# Side-chain swaps in a nanobody against an HNH nuclease domain protein

Our target is an HNH nuclease domain-containing protein, possibly just one domain of it. The site we are looking at combines a helical face, the loop that follows it and some short stretches of strand.

Here is the target: MKLSKTENLKFRQFLAYEYPVCQICGKAPSDDAHHVRYGCYGADKDDRKQIAVCRACHDWCHDHKHESIEKYEELADENWAEYEASL

And here is our starting nanobody: QWQLVESGGGLVQAGGSLRLSCTASGFTVSDYVMGWYRQTAGNEREWVAFIKRDGRTLYADSVKGRFTISRDNAKNTVYLQMNSLKPEDTAVYYCATRIPAEDWPRMYWGQGTPVTVSS

Co-folded model of the target and the binder:
């Protein structure tokens, strides 16, 4: 599912405010959102499935695509549910 | 312009207490998430505590029950009350917040205040 540019910016701001610490390592500041199902497989990308991560953990997710999807898809779904509850 | 001024660091005996302060100017602390990080020599900075815009507080497991973050909106100041201090709490403590940006907010750091806990 694609969000509008405005909707995606609102969701990204929610992630940054609610999860200022990387959701993977629990130590470093979050500095981006990671799409758990992302672009190189196009048809599976879902703008609702994002997690707040630091640079190192973001790089790890890109280097370990299948493992990162298995580990963090539920967290991404929980983040979206929290965002929807905040609206 | 935005400024974070940290104070209250120093030398303390194990078991003792310190209160760190972070006074902000250029913005209102209650409009942003405010937090504390710490860094030891040779290591990455690690999160200690933050206080959300709505006042909810969260803590790293290593400090939970010993440290308390709080906010005084009248003084535009955030505090970290550190009790039952241990030698492993020795670090430079940084006050931090998010700078608004079009995409992802960036971290803004204070200069740091050193804390040394002696045995």
């Amino acid at each position: 599912m694609k969000l509008s540019k405005t909707e995606n910016l609102k969701f990204r701001q929610f992630l940054a405010y609610e999860y200022p610490v990387c959701q993977i390592c629990g130590k470093a500041p979050s500095d981006d959102a990671h799409h758990v199902r992302y672009g190189c497989y196009g048809a599976d990308k879902d703008d609702r499935k994002q997690i707040a991560v630091c640079r190192a953990c973001h790089d790890w997710c890109h280097d370990h695509k299948h493992e990162s999807i298995e580990k963090y898809e539920e967290l991404a779904d929980e983040n979206w549910a929290e965002y929807e509850a905040s609206l | 312009q935005w400024q974070l001024v940290e104070s209250g660091g120093g030398l303390v005996q194990a078991g003792g207490s310190l209160r760190l302060s972070c006074t902000a100017s250029g913005f209102t602390v209650s409009d942003y998430v405010m937090g504390w990080y710490r860094q030891t020599a040779g290591n990455e900075r690690e999160w200690v505590a933050f206080i959300k815009r709505d006042g909810r507080t969260l803590y790293a497991d290593s400090v939970k029950g010993r440290f308390t973050i709080s906010r005084d909106n009248a003084k535009n100041t955030v505090y970290l009350q550190m009790n039952s201090l241990k030698p492993e709490d020795t670090a430079v403590y940084y006050c931090a917040t998010r700078i608004p940006a079009e995409d992802w907010p960036r971290m803004y750091w204070g200069q740091g205040t050193p804390v040394t806990v002696s045995s």

Numbering runs sequentially along each chain, with no antibody scheme. Every structure and binding change here is computed rather than measured. A script makes each candidate by swapping residues in the best design so far, which we call the template.

## R53F and I99E

With R53F and I99E, the complex is predicted to be tighter than with the starting design. Position 53, in CDR2, gives up a marginal contact with target Tyr17, while position 99, in CDR3, acquires one. Nearby, binder Arg98 now rests against Tyr17 and binder Ala101 makes a backbone hydrogen bond to target Gln13, so the benefit may be indirect. Both swaps enter the template.

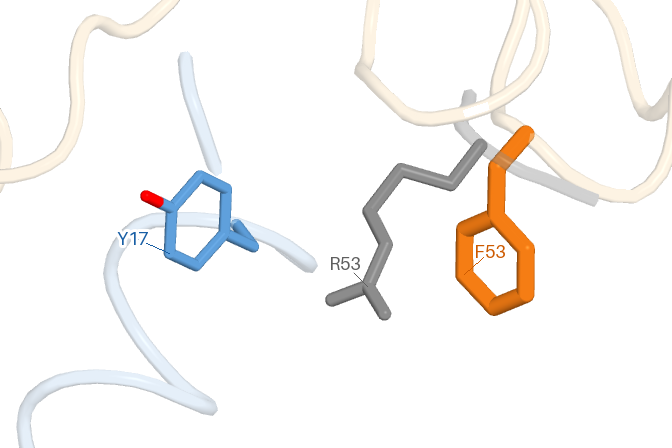
R53F beside target Tyr17, with the old side chain gray, the new one orange and the target blue. The close-ups each come from a single predicted structure, whose polar contacts are dashed; the text goes by what most predictions agree on, which may be fewer bonds.

## R56F and E99D

Built from that template, the R56F and E99D candidate is expected to be much the weaker binder. In CDR2, Arg56 forms a salt bridge with target Glu18, which uncharged phenylalanine cannot do, and the shorter Asp99 no longer reaches target Tyr17. Either loss could matter.

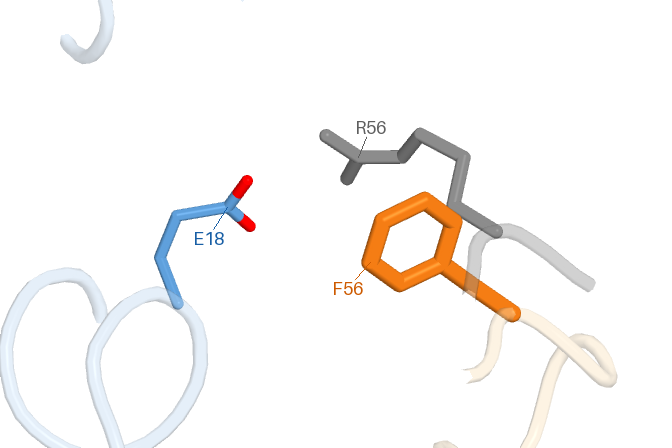
R56F with target Glu18.

## R56Q and A101V

In the prediction, the R56Q and A101V candidate looks like a worse binder than the template. Target Glu18 loses its salt bridge to binder Arg56, plus a hydrogen bond and packing from binder Lys52. In CDR3, Val101 only grazes target Gln13, without the backbone bond.

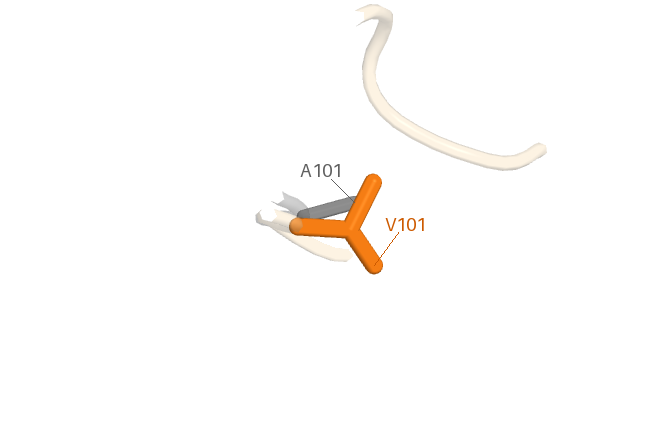
A101V, with no target residue near enough to draw.

## V33I and R56G

Relative to the template, V33I and R56G leave the modelled association about the same, so neither stays. In CDR1, the larger Ile33 trades target Pro20 for Tyr17. Gly56 loses the bridge to target Glu18, suggesting that either this bridge is dispensable or isoleucine compensates.

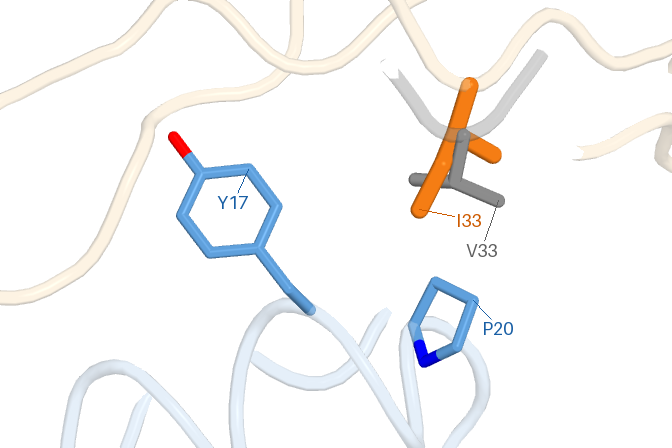
V33I with target Tyr17 and Pro20.

## R98G and W104Y

The complex bearing R98G and W104Y is predicted to be far looser, with no reliable placement of the binder. In the template's CDR3, Trp104 nestles among target Arg12, Leu15, Ala16, Ser30 through Ala33, and Ala52, while binder Arg98 hydrogen-bonds to target Pro20 and Ser30. Shrinking both plausibly removes much of the loop's grip.

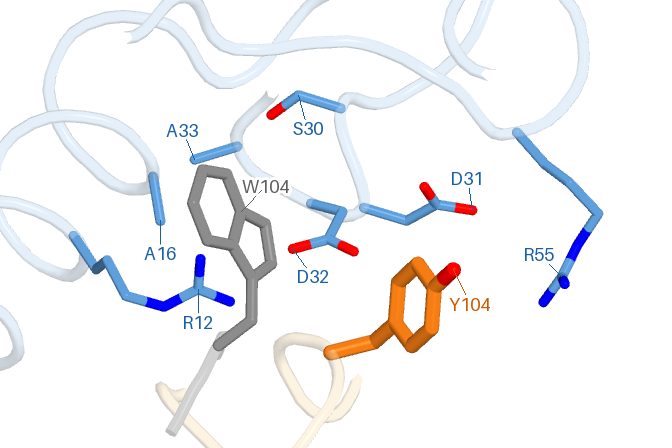
W104Y overlaid on the earlier pose, near target Arg12, Ala16 and Ser30 through Ala33.

## P100S and W104F

The P100S and W104F candidate is computed to be much the weaker binder. Ser100 brushes target Tyr17, as proline does. Phe104 keeps most of the pocket contacts, but loses target Arg12 and, lacking tryptophan's ring NH, the hydrogen bond to the Ser30 backbone. New hydrogen bonds elsewhere apparently cannot compensate.

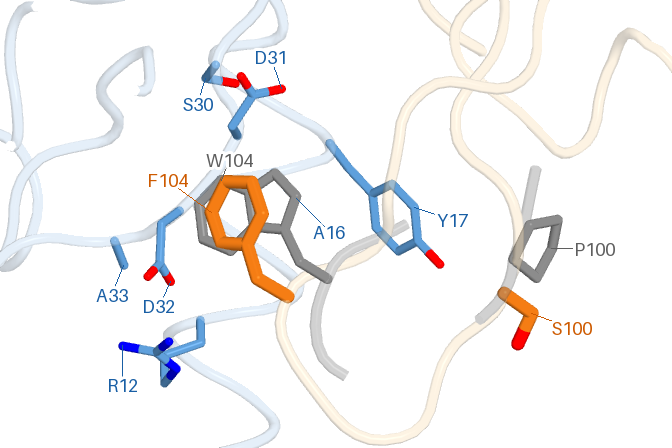
W104F and P100S near target Arg12, Ala16, Tyr17 and Ser30.

## R98Y and W104L

As modelled, the R98Y and W104L candidate looks like a far worse binder than the template. Its position is too uncertain for us to read contacts, but leucine may be too small to replace tryptophan's broad, flat ring.

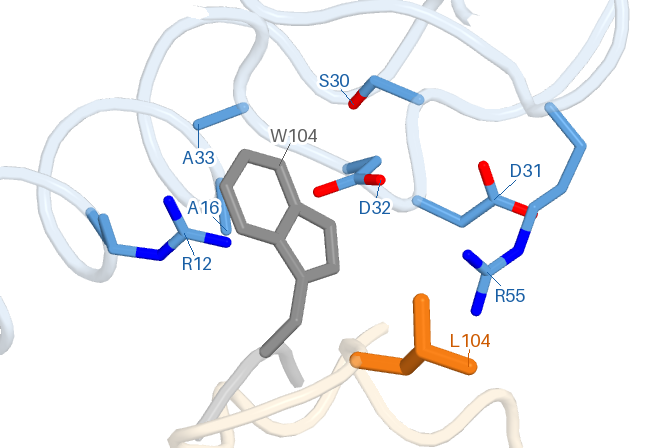
W104L near target Arg12, Ala16 and Ser30 through Ala33.

## F50L and P100L

F50L and P100L hardly alter the predicted association, and we keep the template. In CDR2, Leu50 only skims target Pro20 and Val21, where phenylalanine packs, and Leu100 stays peripheral. Added contacts, including a hydrogen bond from binder Arg98 to the backbone of target Ala16, may offset the lost packing.

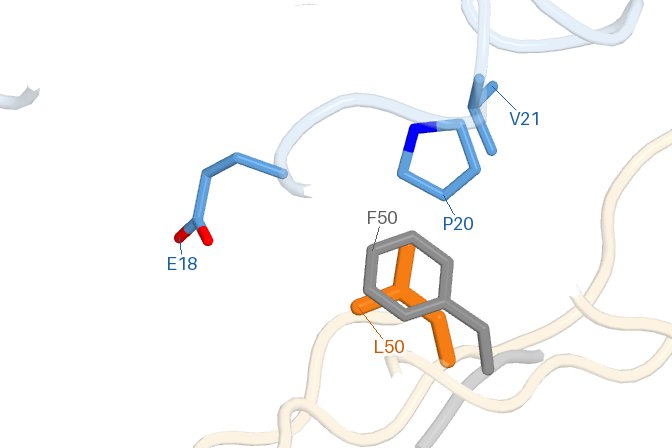
F50L with target Glu18, Pro20 and Val21.

## P100Y and W104N

With P100Y and W104N, we expect a far looser complex, and no dependable pose emerges. Tyrosine adds bulk where the template just meets target Tyr17, while small, polar asparagine probably leaves the tryptophan pocket underfilled.

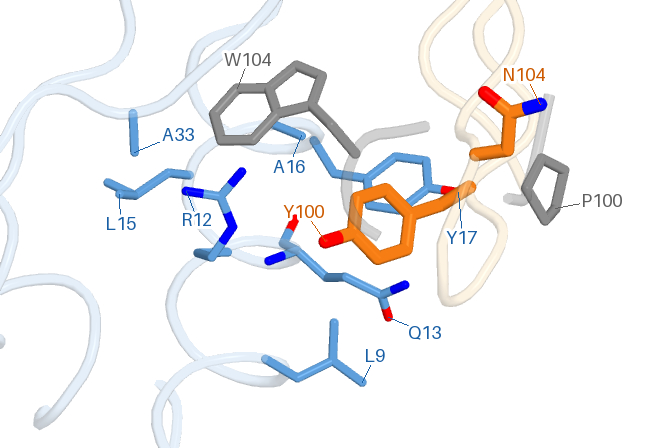
W104N and P100Y overlaid on the earlier pose, near target Arg12, Leu15, Ala16 and Tyr17.

## E99V and W104L

The E99V and W104L candidate is predicted to bind far more weakly than its template. Val99 keeps a faint contact with target Tyr17, but Leu104 retains only target Arg12 from the whole pocket. Binder Asp103 also loses its salt bridge to that arginine, suggesting that the disturbance spreads along CDR3.

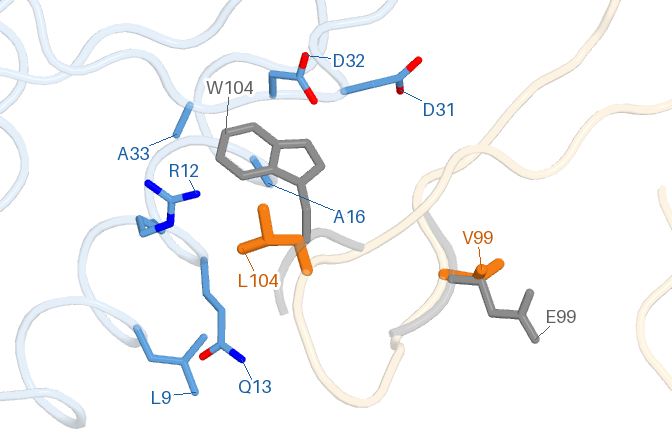
W104L and E99V near target Arg12, Gln13 and Ala16.

## R56Q and W104D

The R56Q and W104D candidate looks like a much worse binder in the prediction, which cannot place it confidently. Glutamine removes a positive charge facing target Glu18. Aspartate would put a negative charge beside target Asp31 and Asp32, where repulsion is plausible.

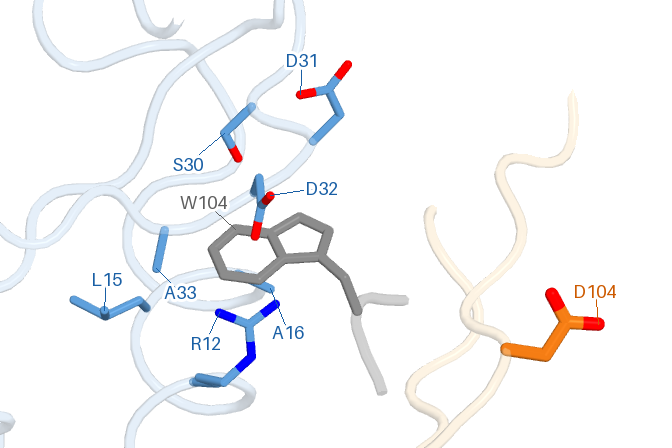
W104D overlaid on the earlier pose, near target Arg12, Asp31 and Asp32.

## P100W and W104E

Relative to the template, P100W and W104E greatly weaken the computed association and leave the pose unresolved. Glutamate presumably suits this partly nonpolar, partly acidic pocket poorly, and a tryptophan at binder position 100 offers no rescue.

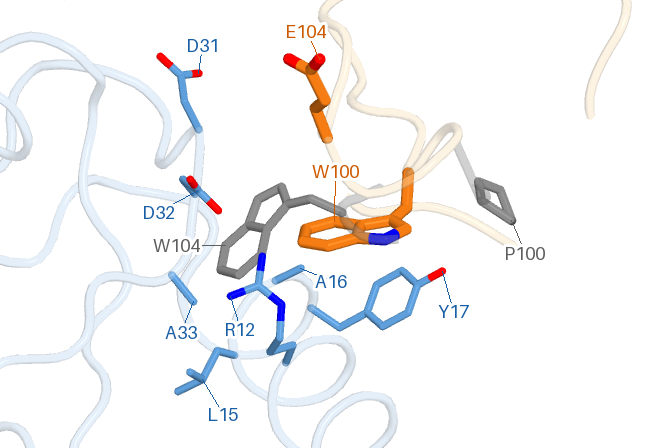
W104E and P100W near target Leu15, Tyr17, Asp31 and Asp32.

## E102D and W104Q

The complex bearing E102D and W104Q is modelled as far looser, with no trustworthy geometry. Binder Glu102 only grazes target Leu9 and Gln13, and aspartate preserves its charge, so the lost tryptophan ring is the likelier cause.

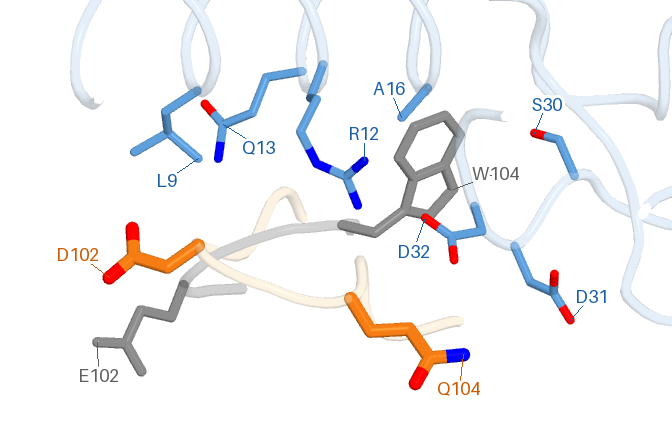
W104Q and E102D overlaid on the earlier pose, near target Leu9, Arg12, Gln13 and Asp32.

## R98Y and E102F

The R98Y and E102F candidate is predicted to bind about as well as the template, which we retain. Tyr98 preserves arginine's hydrogen bonds to target Pro20 and Ser30 and lies against Tyr17 and Pro20, so positive charge seems optional here. Phe102 finds no lasting contact.

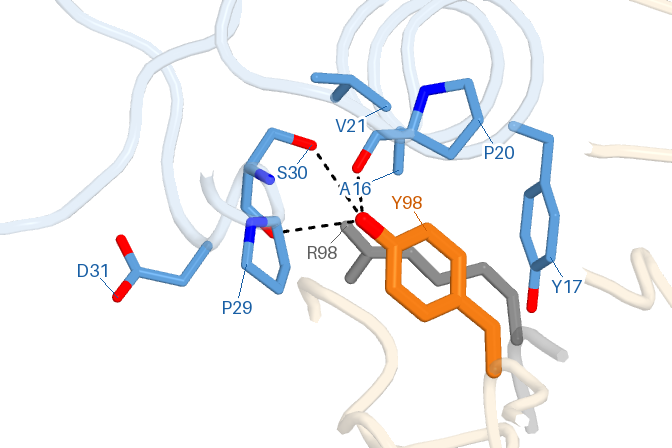
R98Y near target Tyr17, Pro20 and Ser30.

## K52R and P105A

As computed, the K52R and P105A candidate looks like a far worse binder, and its placement is uncertain. In the template, Lys52 bridges to target Glu18 and Pro105 sits against target Ala16 and Tyr17. Arginine's bulkier tip may fit badly, or alanine may loosen CDR3; we cannot separate the two.

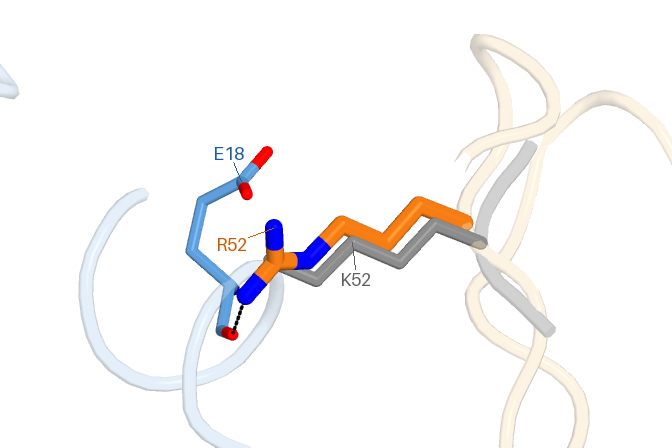
K52R with target Glu18.

## A101Q and W104Y

Relative to the template, A101Q and W104Y weaken the predicted association. Gln101 loses the backbone bond to target Gln13. Tyr104 hydrogen-bonds to target Ser30 but misses target Leu15 and Ala52, suggesting that a single ring fills the pocket incompletely.

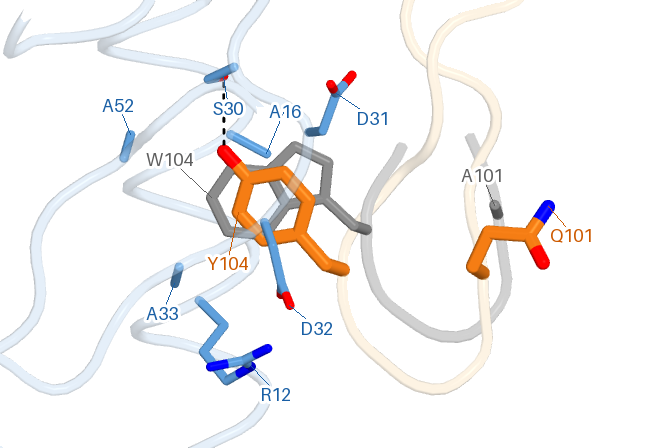
W104Y and A101Q near target Arg12, Ser30 and Ala52.

## D54R and P105V

With D54R and P105V, the complex is predicted to be tighter. In CDR2, Asp54 has no stable partner, whereas Arg54 forms a salt bridge with target Glu18 as binder Arg56 lets go. Val105 loses target Tyr17 and scarcely reaches Ala16. The charge reversal plausibly suits this acidic spot, but the whole pose shifts, which blurs the credit. Both swaps enter the template.

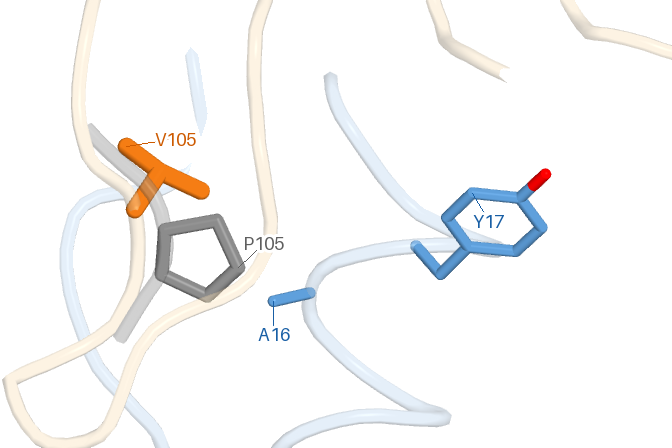
P105V with target Ala16 and Tyr17.

## K52T and V105P

Built from this new template, the K52T and V105P candidate is expected to be much the stronger binder. Thr52 exchanges lysine's salt bridge for a hydrogen bond to target Glu18, still packing against Glu18 and Pro20. The restored Pro105 lies against target Gln13, Ala16 and Tyr17, and binder Phe53 reaches target Phe14. A shorter side chain and a rigid proline may together seat the loops better. We carry both forward.

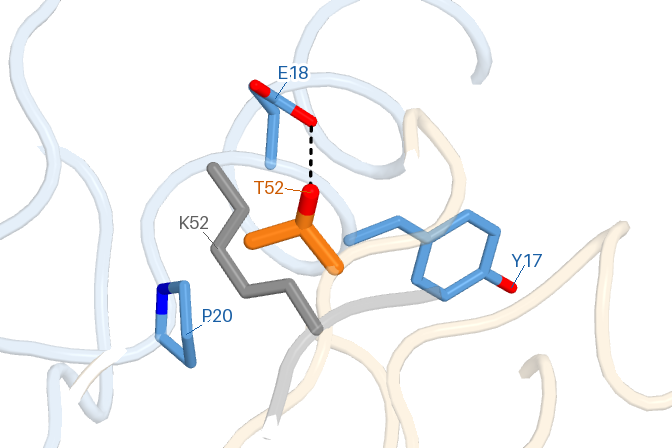
K52T with target Tyr17, Glu18 and Pro20.

## V33L and W104H

In the prediction, the V33L and W104H candidate looks like a far worse binder than the template. Leu33 keeps valine's contacts with target Tyr17 and Pro20, but the smaller, more polar His104 holds no steady contact, and binder Asp103 loses its bridge to target Arg12. The vacated pocket is the likelier explanation.

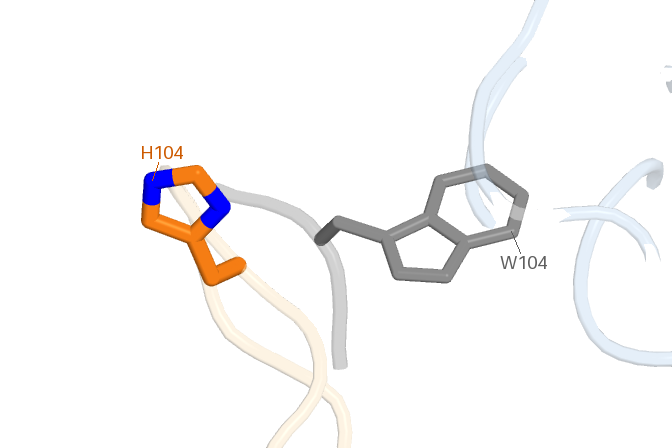
W104H, with the old binder overlaid on the new pose and no target residue near enough to draw.

## What this target wants

Our best design carries K52T, R53F, D54R and I99E, and is predicted to bind far better than the start, with a confidently modelled interface.

Here is its sequence: QWQLVESGGGLVQAGGSLRLSCTASGFTVSDYVMGWYRQTAGNEREWVAFITFRGRTLYADSVKGRFTISRDNAKNTVYLQMNSLKPEDTAVYYCATREPAEDWPRMYWGQGTPVTVSS

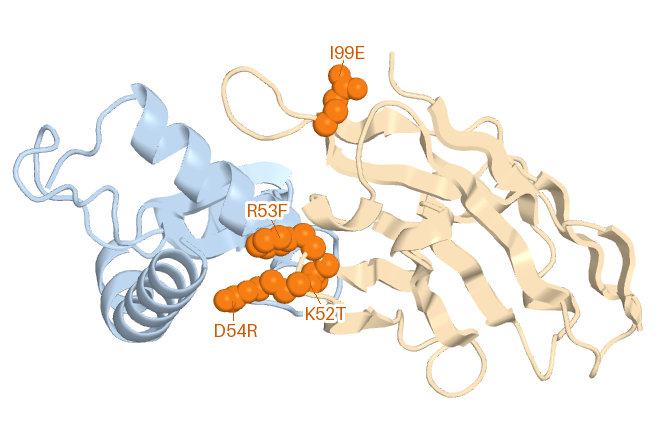
The final complex, with the target pale blue, the binder pale orange and side chains that differ from the start as orange spheres.

Above all, the predictions favor tryptophan at binder position 104, filling the pocket between the target's helix and strands. Every candidate replacing it fares worse, although each carries a second swap. Around it, they favor a rigid Pro105 against the helix, an acidic Asp103 facing target Arg12, and a long hydrogen-bonding side chain at 98 reaching target Pro20 and Ser30.

In CDR2, they favor a small, polar Thr52 at target Glu18, an aromatic Phe53 against target Phe14 and Tyr17, and positive charge nearby. In the final model, binder Arg54 pairs with target Glu82, and binder Arg56 again with Glu18. Binder Tyr37, Trp47 and Phe50 cover the target's nonpolar Pro20, Val21 and Pro29.

The predictions argue against smaller or acidic side chains at binder position 104, and against combining Arg52 with Ala105. Since all swaps come in pairs, these preferences are firmest for the combinations we have seen.